The target is an NAD(P)H-dependent oxidoreductase from Paenibacillus, possibly a single domain of it.

Target sequence: MLAADAIVFVFPIWWYNVPSMLKAYLDKVWNMGLLNKANSKKALWIALAGGTEASFHKYDYYNMISNYLNNGIAGYARMQESRVEFLYETISESKEHIEGLLEQAYQIGKHYN

Starting binder, an 81-residue minibinder: SPEALGRLMVRLVRRLAKSLPPNVKAVTVVKPPGIPKDSPFFKELKAEREKIAKESGGSIVIVDVSEPDEESAREVVRAVN

This is the structural model for those sequences.
Amino acid sequence: MLAADAIVFVFPIWWYNVPSMLKAYLDKVWNMGLLNKANSKKALWIALAGGTEASFHKYDYYNMISNYLNNGIAGYARMQESRVEFLYETISESKEHIEGLLEQAYQIGKHYN
Amino acid sequence: SPEALGRLMVRLVRRLAKSLPPNVKAVTVVKPPGIPKDSPFFKELKAEREKIAKESGGSIVIVDVSEPDEESAREVVRAVN
């Protein structure tokens, strides 16, 4: 049996939340009938945060955003699976850090499913 | 800058696309807010989307939702249905 079809979303965190463009986009695709087929699909959300992982956990943004996407969006749509991955410090000027983010993206894809 | 973040996102998507399993039917990319409409970033983004689609043999559709319009939404619905 083939794995369920998956949709990946890549977006920047904006004002410690999802950007308005993502929400507006989801509203349009749900209304065009994707909502009726979402229960056969999986979602992978890749969020880019400018700040540190520590600050995201200190203010509980990690849980707030993860729960919104997984429970509020994917769960309401009855998607078969929903997973959130965060990439931190995306404003870094360190080449070493940026290369680490690129490697994280590769590993996320490699280990997805 | 928003352009710098946008370029990083494109690099991340290229790396991600190289490792994603074949059951992934669409990768939707939301650009950072605040990129000027006349920025050369948008021409660069279009070129990179075409490269990624070609390198994946058309198995992964890259959708840019810079403006939430009906055509962008229709493209995703076609890709995943």
């Amino acid at each position: 049996m083939l794995a369920a079809d998956a949709i990946v979303f890549v977006f920047p965190i904006w004002w410690y939340n999802v950007p308005s463009m993502l929400k507006a986009y989801l509203d349009k695709v749900w209304n065009m009938g994707l909502l009726n087929k979402a229960n056969s699909k999986k979602a992978l959300w890749i969020a880019l945060a400018g700040g540190t992982e520590a600050s995201f956990h200190k203010y509980d943004y990690y849980n707030m955003i993860s729960n919104y996407l997984n429970n509020g969006i994917a769960g309401y749509a009855r998607m078969q699976e929903s997973r959130v991955e965060f990439l931190y410090e995306t404003i870094s000027e360190s080449k070493e850090h940026i290369e680490g983010l690129l490697e994280q993206a590769y590993q996320i894809g490699k280990h997805y499913n | 800058s928003p352009e710098a973040l946008g370029r990083l996102m494109v690099r991340l998507v290229r790396r991600l696309a190289k490792s994603l399993p074949p059951n992934v039917k669409a990768v939707t990319v939301v650009k950072p807010p605040g990129i000027p409409k006349d920025s050369p970033f948008f021409k660069e983004l279009k070129a990179e989307r075409e490269k990624i689609a070609k390198e994946s043999g058309g198995s992964i559709v890259i959708v840019d939702v810079s403006e939430p319009d009906e055509e962008s939404a229709r493209e995703v619905v076609r890709a995943v249905n």

The site centres on a target strand containing Val8 and Val10, which pairs with the binder's first strand. On one side, the binder's first helix meets target Leu48, Leu102 and Tyr106; on the other, its third helix lies near target Tyr25 and Met32. All structures and binding effects here are computed, and none is measured experimentally.

## Trial 1: Val27Leu

Problem: Binder Val27, in the first strand, packs against target Val8. What does a slightly larger leucine do?

Solution: Predicted binding is about the same, so the starting design remains the running best. Leucine keeps the contact and adds none.

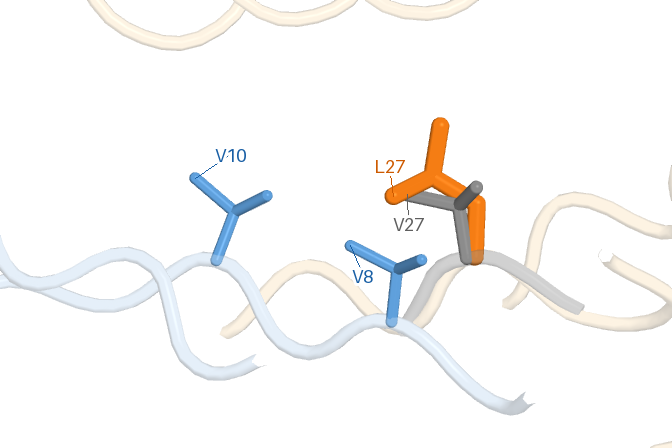
Val27Leu beside target Val8 and Val10, with the old side chain gray, the new one orange and target residues blue. Here and below, any dashes link polar atoms that lie close in one sampled model; the discussion ignores those that don't recur across predictions.

## Trial 2: Arg15Pro

Problem: Binder Arg15, in the first helix, forms salt bridges with target Glu99 and Glu103 and touches Leu102. How does proline compare?

Solution: It is superior by the score and joins the running best. Pro15 trades those contacts for target Tyr106, while binder Leu5 gains target Leu48. Proline often bends helices, so a reseated helix may outweigh the lost salt bridges.

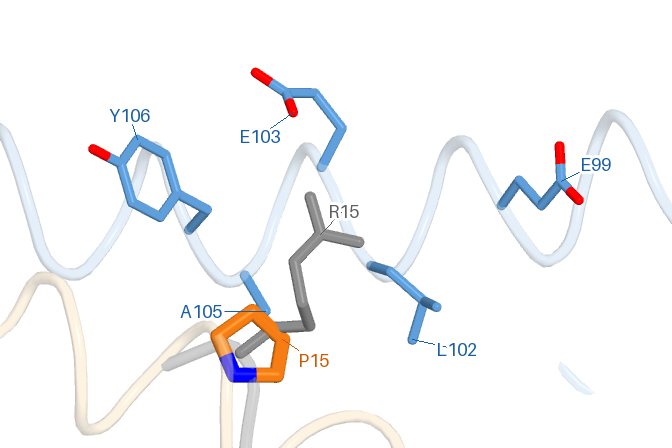
Arg15Pro with target Glu99, Leu102, Glu103 and Tyr106.

## Trial 3: Val27Tyr

Problem: Can an aromatic ring take over binder Val27's contact with target Val8?

Solution: The predicted loss is large, and the mutation is dropped. Tyrosine still touches target Val8, but binder Asn23 loses its backbone hydrogen bond with target Ala6. Since leucine is tolerated, the bulkier ring probably disturbs the strand pairing.

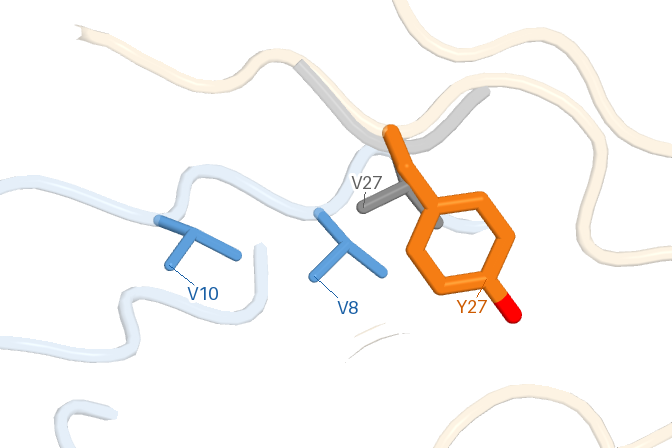
Val27Tyr beside target Val8 and Val10.

## Trial 4: Ala73Ile

Problem: Binder Ala73, in the third helix, rests on target Lys28 and Val29. What follows from enlarging it to isoleucine?

Solution: The score hardly moves, and alanine stays. Isoleucine also reaches target Tyr25 and Met32, but binder Pro68 loses target Ala24, perhaps offsetting the extra packing.

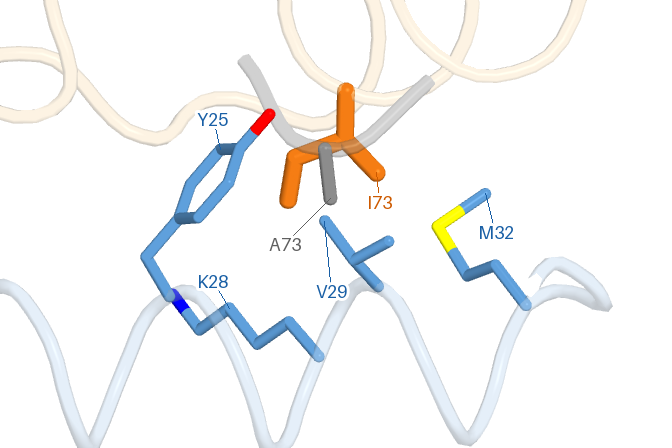
Ala73Ile among target Tyr25, Lys28, Val29 and Met32.

## Trial 5: Pro32Asn

Problem: Binder Pro32, in a loop, only grazes target Pro12 and Trp14. How does asparagine fare?

Solution: Predicted binding is weaker, so proline stays. Asparagine is just as peripheral, but binder Val30 loses target Met21. Proline's rigid ring may help hold this loop in place.

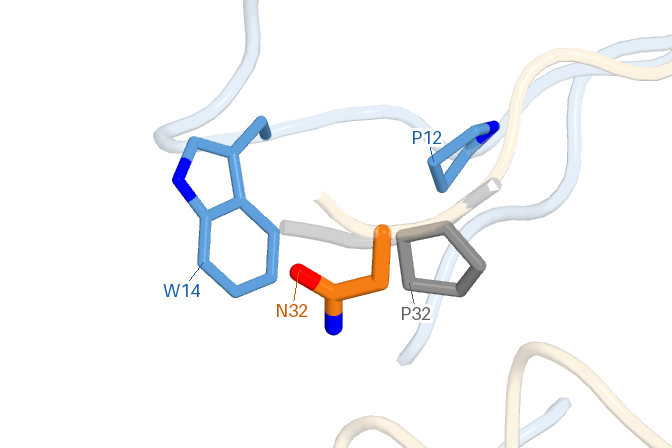
Pro32Asn near target Pro12 and Trp14.

## Trial 6: Glu67Met

Problem: Binder Glu67, another loop residue, brushes target Met21. Does uncharged methionine make a difference?

Solution: The prediction is level, leaving the running best as it is. Methionine also makes only glancing contact, so its hydrophobic surface probably goes unused.

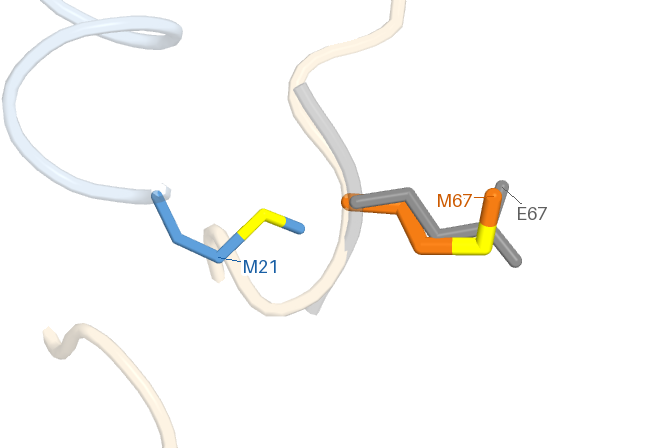
Glu67Met near target Met21.

## Trial 7: Ser72Tyr

Problem: Binder Ser72, in the third helix, touches target Tyr25 and hydrogen-bonds to it through its backbone. What happens with tyrosine?

Solution: Predicted binding barely changes, and serine is retained. Tyr72 has no steady target contact, but binder Val63 now meets target Tyr25, possibly compensating.

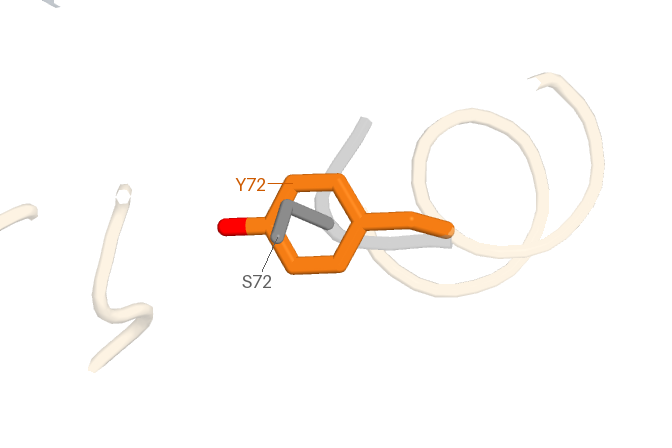
Ser72Tyr, with the old binder laid onto the new pose.

## Trial 8: Val77Gly

Problem: Binder Val77, in the third helix, lightly touches target Met32. What if its side chain is removed?

Solution: The two designs are about even, and valine stays. Glycine just skims target Leu34, suggesting this position contributes little either way.

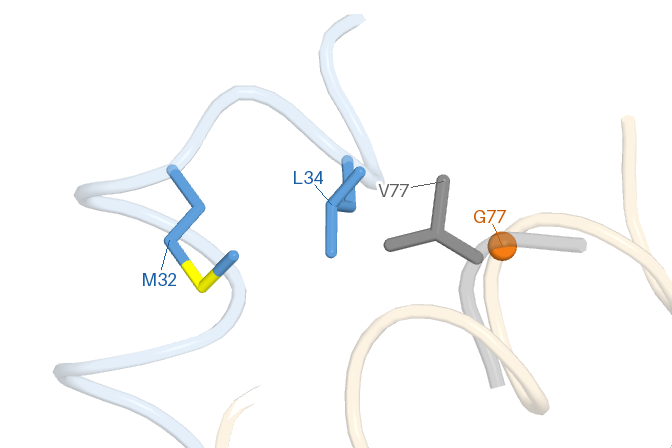
Val77Gly near target Met32 and Leu34.

## Trial 9: Val24Ser

Problem: Binder Val24, just before the first strand, packs against target Val8 and Tyr112. How does small, polar serine do?

Solution: It is far inferior by the score and is discarded. Serine hydrogen-bonds to the backbone of target Ala4, but both packing contacts vanish and the binder shifts. Valine probably serves as a hydrophobic anchor.

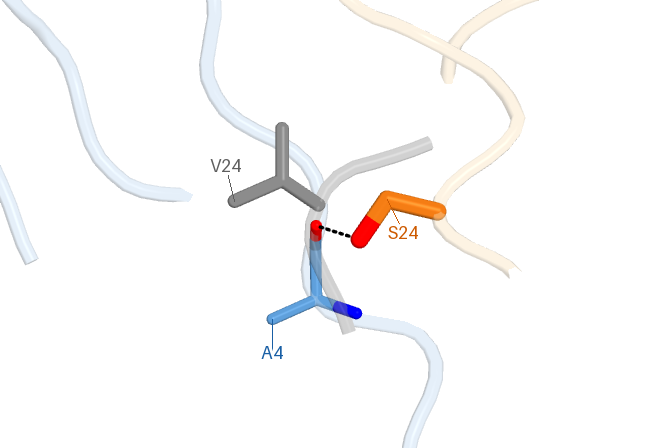
Val24Ser near target Ala4, with the old binder laid onto the new pose.

## Trial 10: Val65Tyr

Problem: Binder Val65, in the second strand, leans on target Tyr25. What does a tyrosine bring?

Solution: There is no clear predicted change, so the running best stands. The ring adds target Met21, while binder Ser72 loses its hydrogen bond to target Tyr25; the effects may cancel.

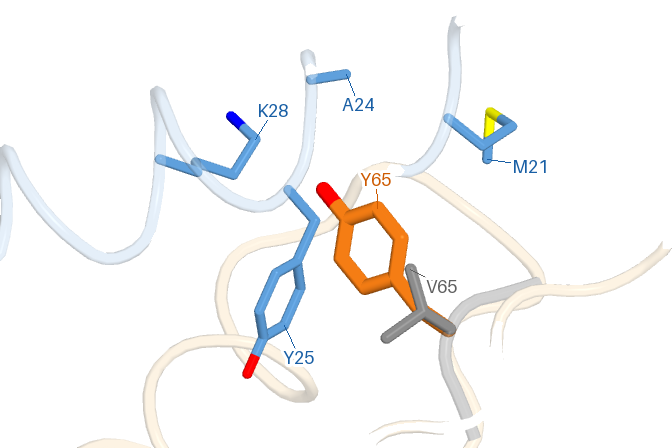
Val65Tyr with target Met21, Ala24, Tyr25 and Lys28.

## Trial 11: Pro21Ile

Problem: Binder Pro21, in the loop after the first helix, sits against target Tyr112. What is the effect of isoleucine?

Solution: The result is a predicted loss, and proline stays. Isoleucine leaves target Tyr112 and scarcely reaches Asn113, while binder Ser19 and Asn23 lose hydrogen bonds. Proline likely sets the turn that positions them.

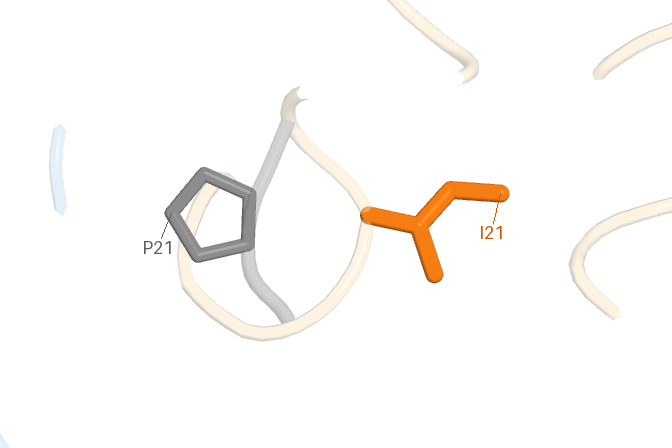
Pro21Ile, with the old binder laid onto the new pose.

## Trial 12: Val80Glu

Problem: Binder Val80, ending the third helix, touches target Ile7 and Lys41, and its backbone hydrogen-bonds to that lysine. How does negatively charged glutamate compare?

Solution: It scores about the same and is not adopted. Glutamate keeps the target Ile7 contact and the hydrogen bond, which needs no particular side chain, but forms no salt bridge.

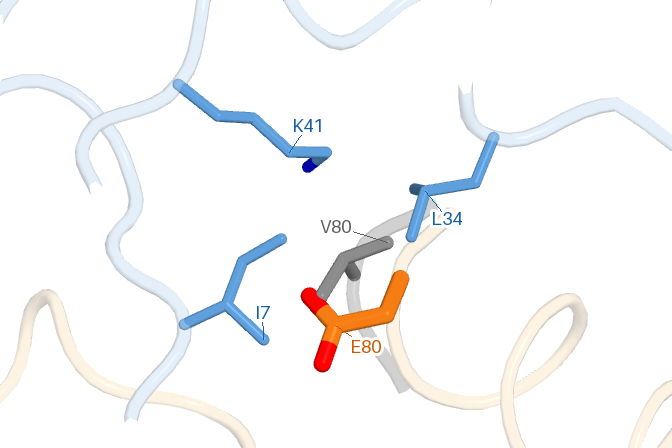
Val80Glu with target Ile7, Leu34 and Lys41.

## Trial 13: Pro68Glu

Problem: Binder Pro68, in a loop, packs against target Met21 and Ala24. What does glutamate do here?

Solution: Predicted binding holds steady, as does the running best. Glutamate gives up both contacts and only brushes target Lys28, so that packing seems dispensable.

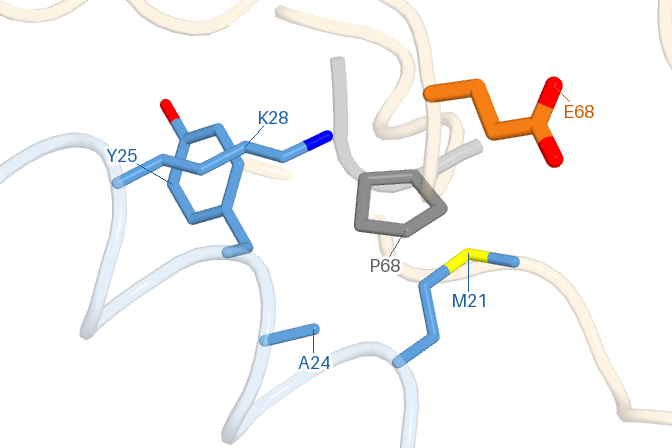
Pro68Glu with target Met21, Ala24, Tyr25 and Lys28.

## Trial 14: Asn23Val

Problem: Binder Asn23, in a loop, touches target Ala3 and Ala4 and hydrogen-bonds to the backbones of Ala4 and Ala6. How does nonpolar valine fare?

Solution: The outcome is roughly a tie, and asparagine stays. Only the backbone pairing with target Ala6 survives, suggesting the main chain matters more than the side chain here.

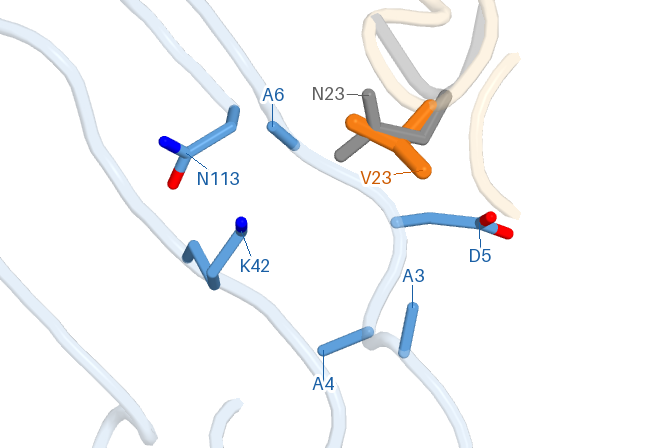
Asn23Val with target Ala3, Ala4, Asp5 and Ala6.

## Trial 15: Lys54Glu

Problem: Binder Lys54, in the second helix, has no steady target contact. What comes of reversing its charge?

Solution: Predicted binding is stronger, and Lys54Glu joins Arg15Pro in the running best. Glutamate makes no steady contact either, though binder Thr28 gains a hydrogen bond to the backbone of target Val8. The effect is presumably indirect; the contacts do not explain it.

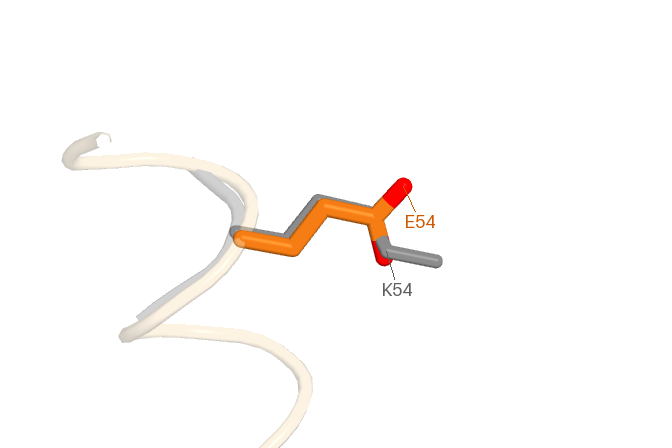
Lys54Glu, with no target residue close enough to draw.

## Trial 16: Leu5Lys

Problem: Binder Leu5, early in the first helix, packs against target Trp14 and Leu48. What happens when it becomes lysine?

Solution: The mutant is far inferior by the score, so leucine stays. Lysine loses both partners and touches target Pro12 instead. A charged group is probably costly in this hydrophobic patch.

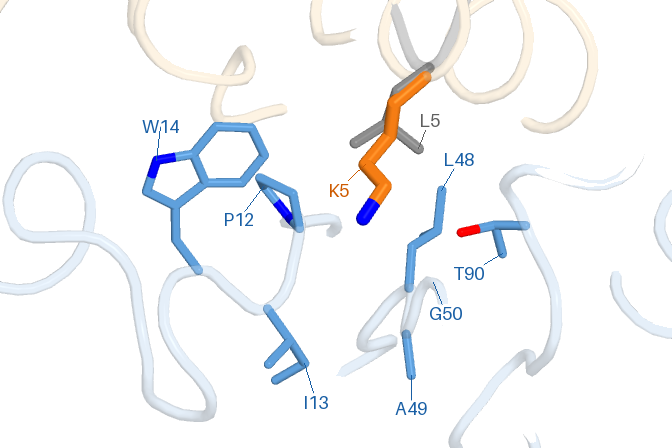
Leu5Lys with target Pro12, Trp14 and Leu48.

## Trial 17: Thr28Ile

Problem: Binder Thr28, in the first strand, pairs with target Val8 and Val10, also bonds its hydroxyl to the Val8 backbone, and touches Phe9 and Tyr25. How does isoleucine compare?

Solution: Predicted binding is much weaker, and threonine is kept. Isoleucine preserves the pairing and packs on target Ile7 and Phe9, but loses the hydroxyl bond and the Tyr25 contact. This spot seems to suit a small, polar side chain.

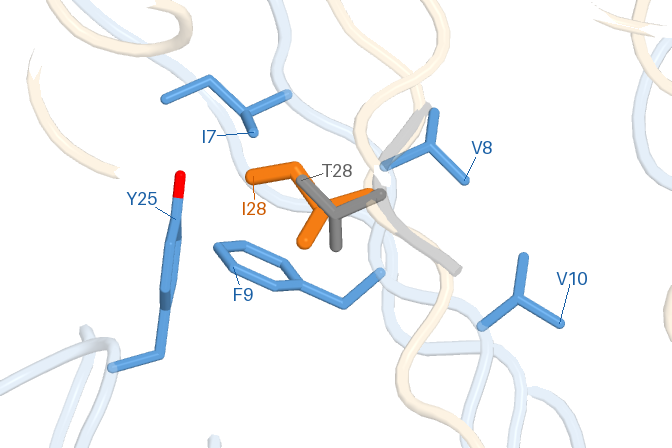
Thr28Ile with target Ile7, Val8, Phe9, Val10 and Tyr25.

## The resulting design

The overall best carries Arg15Pro and Lys54Glu. It is far superior to the start by the score, with a confidently predicted interface.

Final sequence: SPEALGRLMVRLVRPLAKSLPPNVKAVTVVKPPGIPKDSPFFKELKAEREKIAEESGGSIVIVDVSEPDEESAREVVRAVN

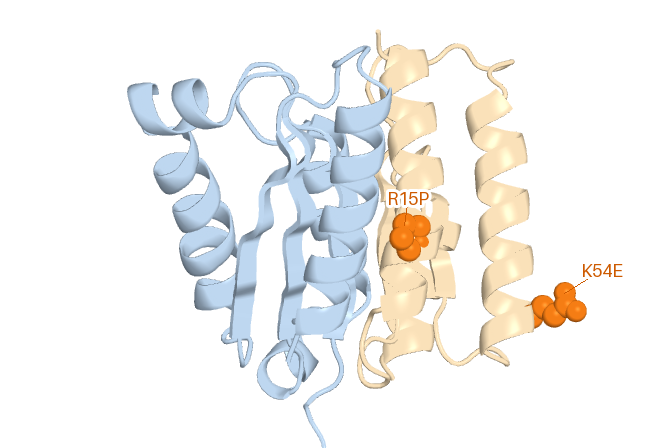
The whole final complex, with the target pale blue, the binder pale orange and the changed side chains as orange spheres.

## What this target wants

The predictions favor a binder strand paired with target Val8 and Val10, with threonine at binder position 28 and a modest aliphatic side chain at 27. They also favor hydrophobic anchors: binder Val24 against target Val8 and Tyr112, and binder Leu5 against target Trp14 and Leu48. Binder Leu8, Met9, Leu12 and Leu16 extend that nonpolar face, though none is tested here.

Proline is preferred at binder positions 15, 21 and 32, probably for shape, and glutamate over lysine at 54. The tested positions from 65 to 80 tolerate change without predicted gain. The substitutions to avoid, by these predictions, are above all a charge at 5, a small polar residue at 24, a bulky ring at 27 and a larger nonpolar residue at 28.